# Designing a minibinder against Helicobacter FliL

The site on the Helicobacter flagellar protein FliL poses a mixed chemical problem. A helical face displays leucine, isoleucine and phenylalanine beside a histidine and an aspartate, while the neighboring strand and loops present polar side chains and backbone. A binder has to cover the greasy parts without stripping water from polar groups it cannot pair with.

Target sequence: MLSRGSISKLVEVFLLLGFIHMAIGADDMSSYYNVYKTAKFNYPIEKDIISNLKSATPDDIKSGGFIKFKVTLYFDESKLQAEMSAKEDIIRHIIILAVSGFEASTLQSSSGKKELADFIVANVNAILTAGQVRGVAFGDFVIQS

Starting binder, 63 residues in three helices: QYKFDLNEEQMKQLKKIIRSLYRKLGKPILEQAEYLYKRYKKEGDEEGKKFFKKVIEELKKEQ

Computed backbone of the complex, before any changes:
Amino acid sequence: MLSRGSISKLVEVFLLLGFIHMAIGADDMSSYYNVYKTAKFNYPIEKDIISNLKSATPDDIKSGGFIKFKVTLYFDESKLQAEMSAKEDIIRHIIILAVSGFEASTLQSSSGKKELADFIVANVNAILTAGQVRGVAFGDFVIQS
Amino acid sequence: QYKFDLNEEQMKQLKKIIRSLYRKLGKPILEQAEYLYKRYKKEGDEEGKKFFKKVIEELKKEQ
Repeated sequence: MLSRGSISKLVEVFLLLGFIHMAIGADDMSSYYNVYKTAKFNYPIEKDIISNLKSATPDDIKSGGFIKFKVTLYFDESKLQAEMSAKEDIIRHIIILAVSGFEASTLQSSSGKKELADFIVANVNAILTAGQVRGVAFGDFVIQS
Repeated sequence: QYKFDLNEEQMKQLKKIIRSLYRKLGKPILEQAEYLYKRYKKEGDEEGKKFFKKVIEELKKEQ
């Protein structure tokens, strides 16, 4: 006779691993909203985003680590191309400031990257006048903690 | 043109962003802005230095 938990636990672990693999794969293929499939235009930020990350130890700001990544902004208004070019430096600095508020552990997960993406969209949209960003995509995501 | 001379509209919207970030993240965002300022100053990145100096000034008003 098998023990009360052995087979049930194995089946649960197998199902969870299957769901985890599917979720990870979906997030890894797309930006936040699958925006790269539906948006009419995009703007890749020329310079990499490089920033420190929030320290888990409040008194040791240096322990937070660093991040380097690429950002592409997605939108539907053609006029926004010129505004993106004109405002690239301030947009880049807003993104740097935004990501500096995240911990490295948060950004290791798909949900943390989604939270960062939503935060970037909201803050970048605050300074735009010719249209709105629908979503962002990240590339070459490197964390050193 | 943006070489760090923010016009009135850009400055107004930057202040809104800074207020929102401080409200959500609190004191840690000021500490991160100060670290970024020092790093950009050390690296000779004049635009990053000036931007984060301004961010620090605005964050201190929120305290």

All structures and binding effects described here are computed rather than measured. Each design is made from, and compared with, the working design, meaning the best one so far. Mutations are always in the binder.

## 1. F51K

Phe51, in helix 3, rests against the target's His93. With lysine there, predicted binding is weaker, and the binder has no reliable placement. A flexible, charged side chain is probably a poor substitute for the ring's nonpolar bulk.

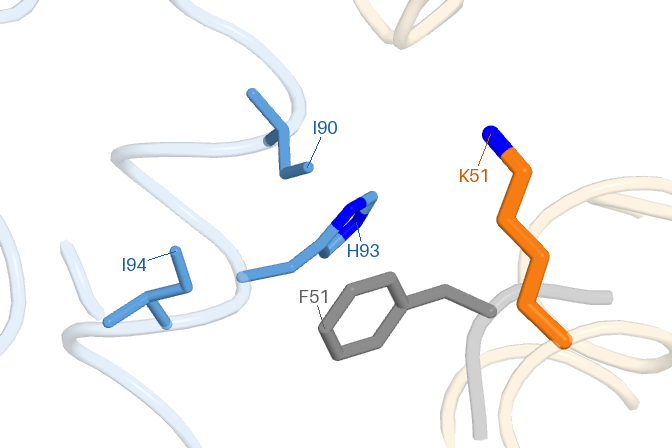
F51K laid onto the earlier pose near target Ile90, His93 and Ile94, with the old side chain gray, the new one orange and target residues blue. The close-ups each come from a single predicted structure, whose polar contacts are dashed; the text counts only contacts that most of the models share.

## 2. K24G

Lys24, in helix 1, lies against the target's Phe119. Glycine leaves predicted affinity about the same, though the pose is uncertain. The lysine's contact may contribute little, but the mutation is not kept.

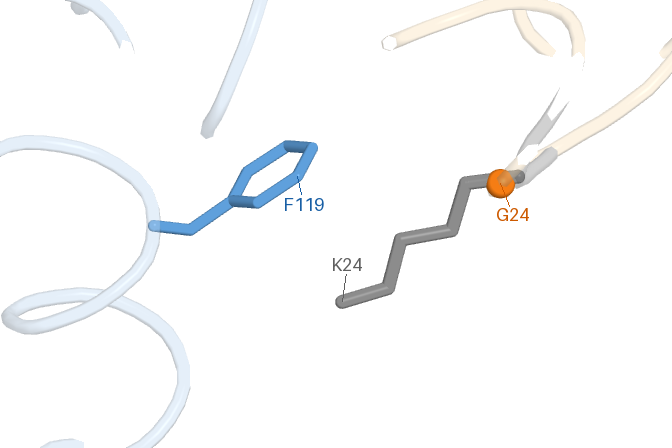
K24G beside target Phe119.

## 3. F51M

Methionine replaces the Phe51 ring next to target His93. This is predicted to diminish binding, and no dependable pose emerges. Since methionine is also hydrophobic, the ring's shape or rigidity may matter as well.

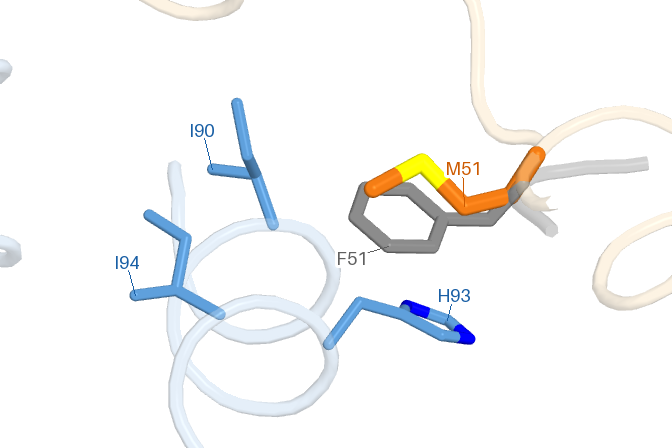
F51M with target Ile90, His93 and Ile94.

## 4. L21I, L36E and F51L

Leu21 in helix 1 touches target Leu97 and Phe119, Leu36 in helix 2 touches target Ile96, and Phe51 meets target His93. Predicted affinity is lower for the triple mutant. Its pose is unresolved; a charge beside Ile96 could be costly, but so could either reshaped hydrophobic side chain.

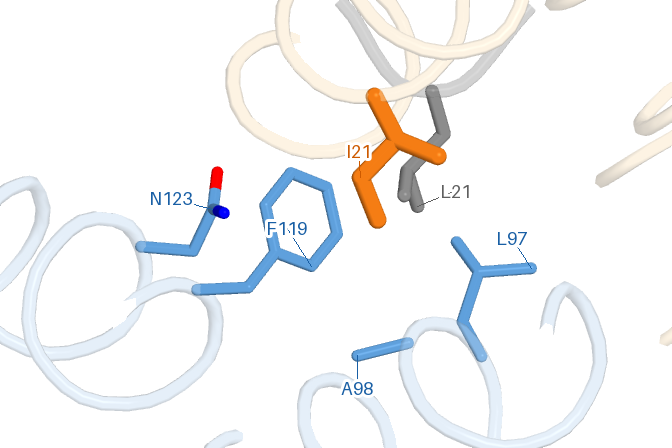
L21I among target Leu97, Ala98, Phe119 and Asn123.

## 5. P28Y, Y35V and F51T

In helix 2, Pro28 has no consistent target contact, while Tyr35 lies against target Asn52, Ile61, Lys62 and Phe66. Phe51 adjoins target His93. Together the mutations are predicted to diminish binding, leaving the placement unclear. Trading aromatic rings for small, beta-branched residues may cost both packing and helix stability.

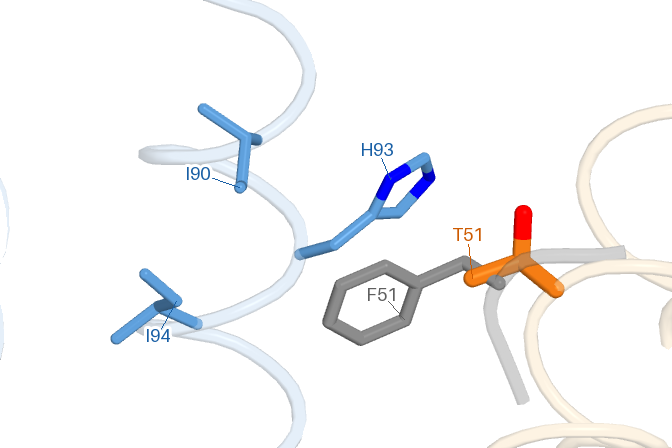
F51T overlaid on the earlier pose, with target Ile90, His93 and Ile94.

## 6. Q32K

Gln32, in helix 2, hydrogen-bonds to target Asn52 and the backbone of Leu53 and Ser100, and also touches Ile61. Lysine gives weaker predicted binding, with no trustworthy pose. Glutamine's neutral amide both donates and accepts hydrogen bonds, so a charged group that only donates probably fits less well.

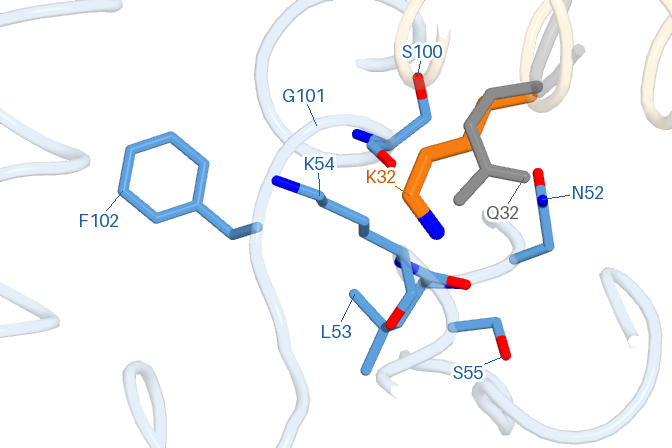
Q32K overlaid on the earlier pose, near target Asn52, Leu53 and Ser100.

## 7. Y2R, Q32Y and V55L

Tyr2, in the N-terminal loop, touches target Asp89, Gln32 makes its hydrogen bonds around target Asn52, and Val55 in helix 3 meets target Leu97. Predicted affinity is lower, and the new contacts cannot be assigned. Tyrosine may be too bulky for glutamine's niche, though its effect is not isolated.

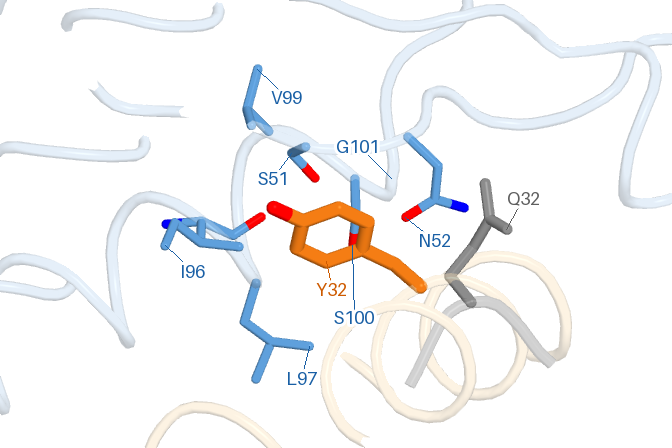
Q32Y overlaid on the earlier pose, near target Asn52, Ile96 and Ser100.

## 8. I17W, E47S and F51Q

Ile17, in helix 1, nestles against target Ile94, Asn123 and Ala126. In helix 3, Glu47 sits near the like-charged target Asp89, and Phe51 touches target His93. The combination is predicted to diminish binding and yields no settled pose. Any relief of charge repulsion may be outweighed by crowding from tryptophan or loss of the phenyl ring.

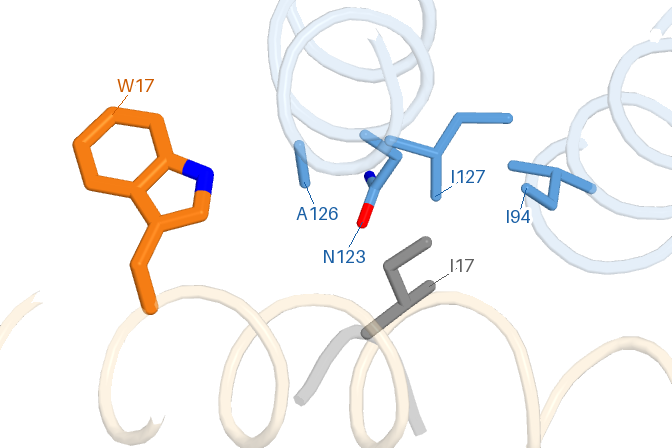
I17W overlaid on the earlier pose, with target Ile94, Asn123, Ala126 and Ile127.

## 9. P28E

Pro28 has no regular partner on the target. With glutamate, predicted binding is essentially unchanged, so proline stays. Glu28 does form a salt bridge with target Lys54 and touch Pro58, and binder Lys24 gains a salt bridge to target Glu115. Such ion pairs may only just repay the cost of shedding water.

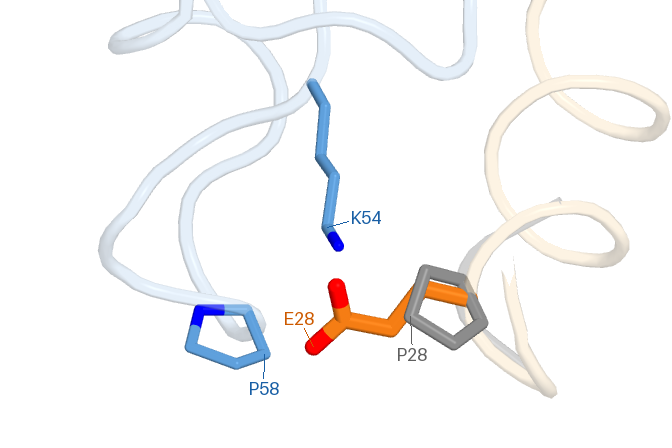
P28E with target Lys54 and Pro58.

## 10. I17L, L21S and L36S

Ile17 contacts target Ile94, Asn123 and Ala126, Leu21 covers target Leu97 and Phe119, and Leu36 meets target Ile96. Predicted binding is weaker, and the binder's position is in doubt. The serines plausibly remove too much nonpolar surface, although I17L could contribute too.

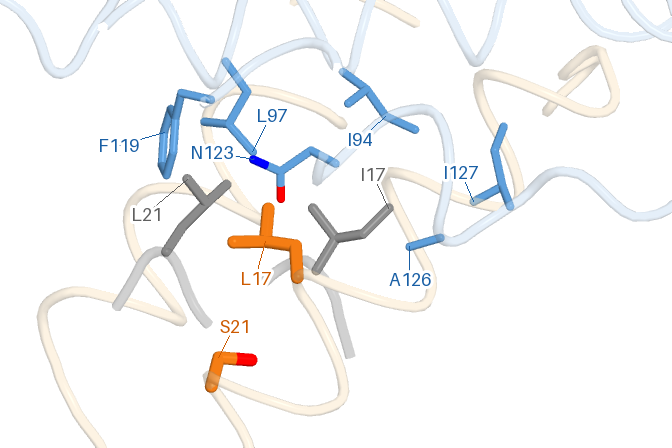
I17L and L21S overlaid on the earlier pose, near target Ile94, Leu97, Phe119 and Asn123.

## 11. R39P

Arg39, in helix 2, only grazes target Ile50, Ser51, Asn52 and Phe66. Proline is predicted to diminish binding, with no clear pose. Such light contacts hardly explain the loss; more likely proline, which lacks a backbone NH, distorts the helix.

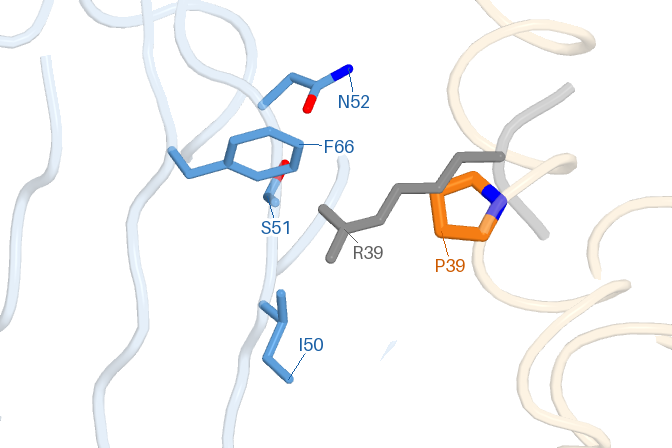
R39P near target Ile50, Ser51, Asn52 and Phe66.

## 12. Q32L

Leucine replaces the Gln32 amide that bonds to target Asn52 and nearby backbone. Predicted affinity is lower, and the placement is uncertain. Leucine is similar in size but has no side-chain hydrogen bonding, which suggests that filling the space is not enough.

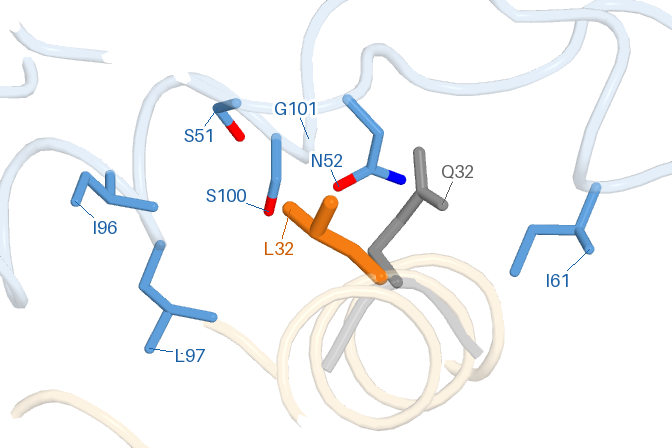
Q32L overlaid on the earlier pose, near target Asn52, Ile61 and Ser100.

## 13. Y2L, Q10Y and Q32M

Tyr2 leans on target Asp89, Gln10 in helix 1 brushes target Lys87, and Gln32 bonds around target Asn52. This design has weaker predicted binding and no reliable pose. Losing the Gln32 amide is a reasonable suspect, but the other mutations cannot be cleared.

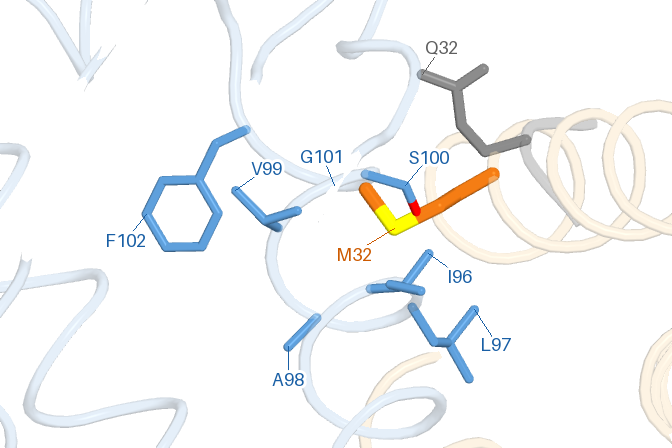
Q32M overlaid on the earlier pose, near target Ile96, Leu97 and Ser100.

## 14. Q10M

Gln10 makes only glancing contact with target Lys87. Methionine is predicted to boost binding greatly, and this becomes the working design. Met10 settles against target Lys87 and Ile127. Its flexible, nonpolar chain probably suits the isoleucine and the lysine's hydrocarbon stem better than an amide does.

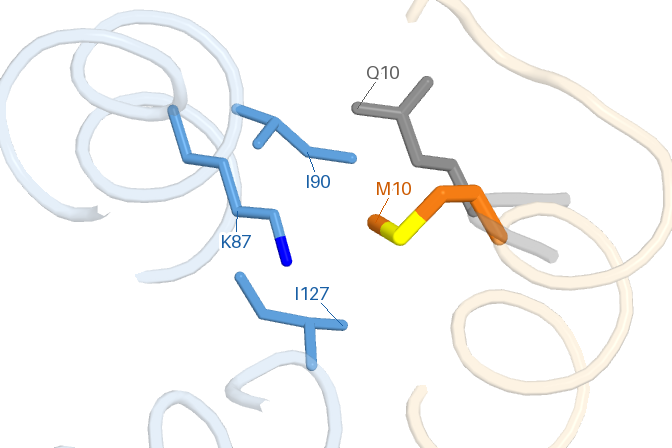
Q10M with target Lys87, Ile90 and Ile127.

## 15. K3H, L6M and K15L

Lys3 in the N-terminal loop and Lys15 in helix 1 have no persistent target contacts, while the loop's Leu6 just reaches target Ile90. Predicted affinity is far higher, and all three mutations join Q10M in the working design.

The pose shifts. Met6 lies across target Asp89, Ile90 and His93, His3 skims target Asp89 and Arg92, and Leu15 finds no steady partner. The backbone of binder Asp5 gains a hydrogen bond to target Asp89, and binder Leu14 now meets target Ile90 and His93. In exchange, Met10 leaves target Ile127, Ile17 leaves target Ala126, and Gln32 loses its bond to the target's Leu53 backbone. Better coverage around Ile90 may explain the gain, but no single mutation can be credited.

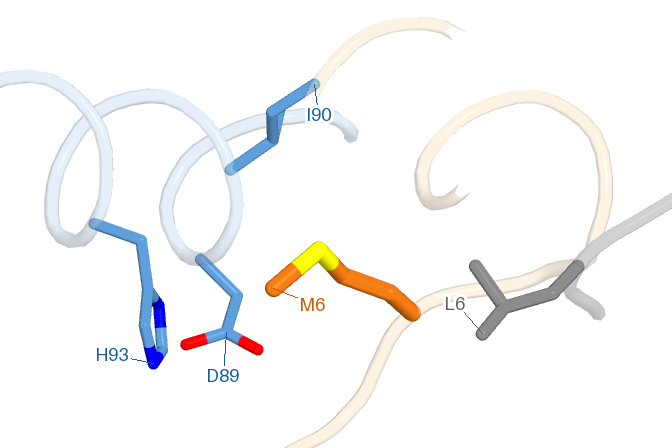
L6M with target Asp89, Ile90 and His93, the old binder laid onto the new pose.

## 16. Y35L

In the shifted pose, Tyr35 only lightly touches target Asn52, Ile61 and Phe66. With leucine, predicted binding is much weaker, and the pose is unresolved. The contacts do not account for so large a loss; perhaps the tyrosine helps hold helix 2 in position.

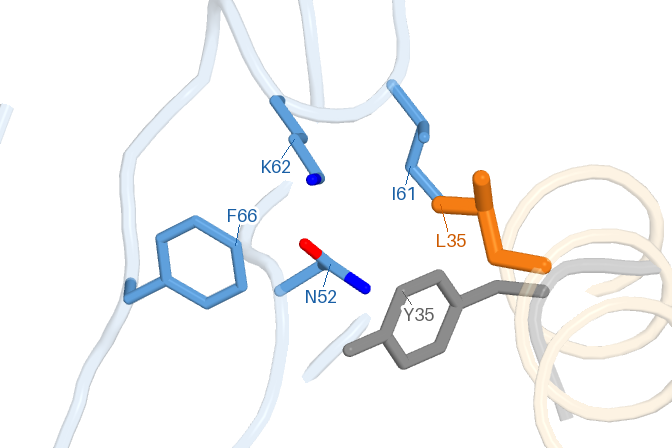
Y35L overlaid on the earlier pose, with target Asn52, Ile61, Lys62 and Phe66.

## 17. N7T, Q32M and Y35F

Asn7, in the loop, has no stable target contact. Gln32 now hydrogen-bonds to target Ser51 and Asn52 and rests on Ile96, Leu97 and Ser100, while Tyr35 skims target Asn52, Ile61 and Phe66. The mutations are predicted to diminish binding sharply, with no dependable placement. Loss of the Gln32 amide again fits, though the missing tyrosine hydroxyl or the loop change may also matter.

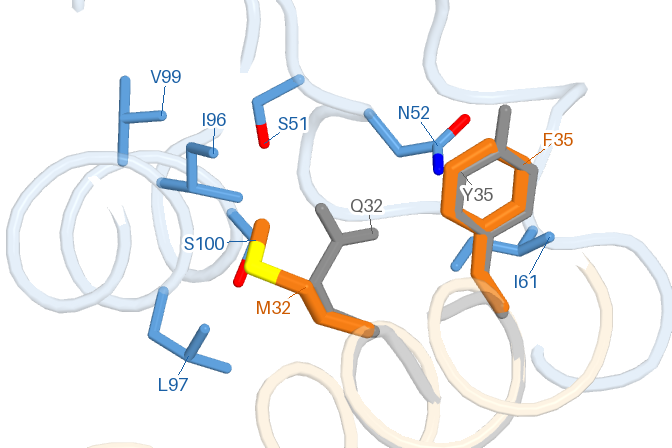
Q32M and Y35F overlaid on the earlier pose, near target Ser51, Asn52, Ile61 and Ser100.

## 18. I18T

Ile18, in helix 1, sits against target Leu97. Predicted binding is stronger with threonine, and the mutation is kept. Thr18 still touches Leu97, and the new hydrogen bonds appear elsewhere: binder Glu31 reaches target Ser55 and the Asp59 backbone, and Gln32 reaches the target's Ile96 backbone. The smaller side chain may let helix 2 seat more closely.

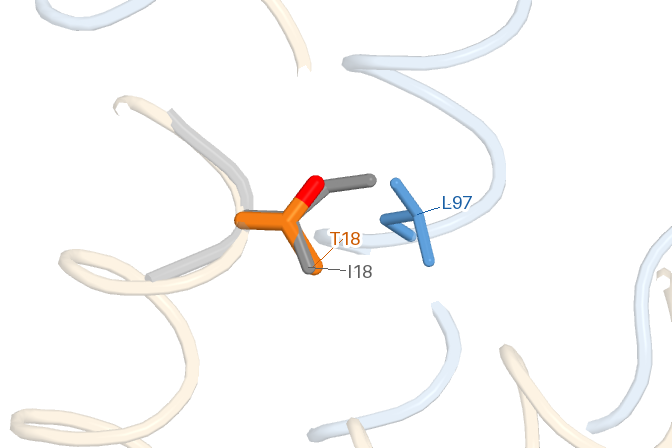
I18T beside target Leu97.

## What this target wants from a binder

The best design overall is design 18, which carries K3H, L6M, Q10M, K15L and I18T. Its predicted binding is far stronger than the starting binder's, and its interface is modelled with confidence.

Final sequence: QYHFDMNEEMMKQLLKITRSLYRKLGKPILEQAEYLYKRYKKEGDEEGKKFFKKVIEELKKEQ

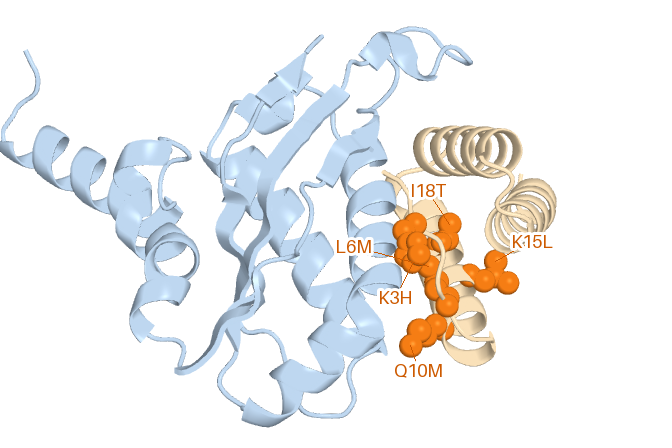
The final complex, with the target pale blue, the binder pale orange and side chains that differ from the start as orange spheres.

The predictions favor nonpolar coverage along the target's helical face. Binder Met6, Met10 and Leu14 gather around target Ile90, while Ile17, Leu21 and Leu25 continue over target Ile94, Leu97 and Phe119. Methionine at position 10 has the clearest individual support, whereas Met6 arrives as part of a group. Larger is not always better, since threonine is preferred to isoleucine at position 18.

At the polar edge, the predictions favor a neutral amide at binder position 32, bonding to target Ser51, Asn52 and the Ile96 backbone, and tyrosine at position 35, beside target Asn52 and Ile61. Every design that replaces either has lower predicted affinity. The same holds for binder Phe51, although it is varied only before the pose shifts and is not among the final contacts.

The predictions argue against proline at position 39 within helix 2 and, less directly, against polar replacements for Leu21 and Leu36. Extra salt bridges around the rim, as seen with P28E, bring no clear gain in predicted binding.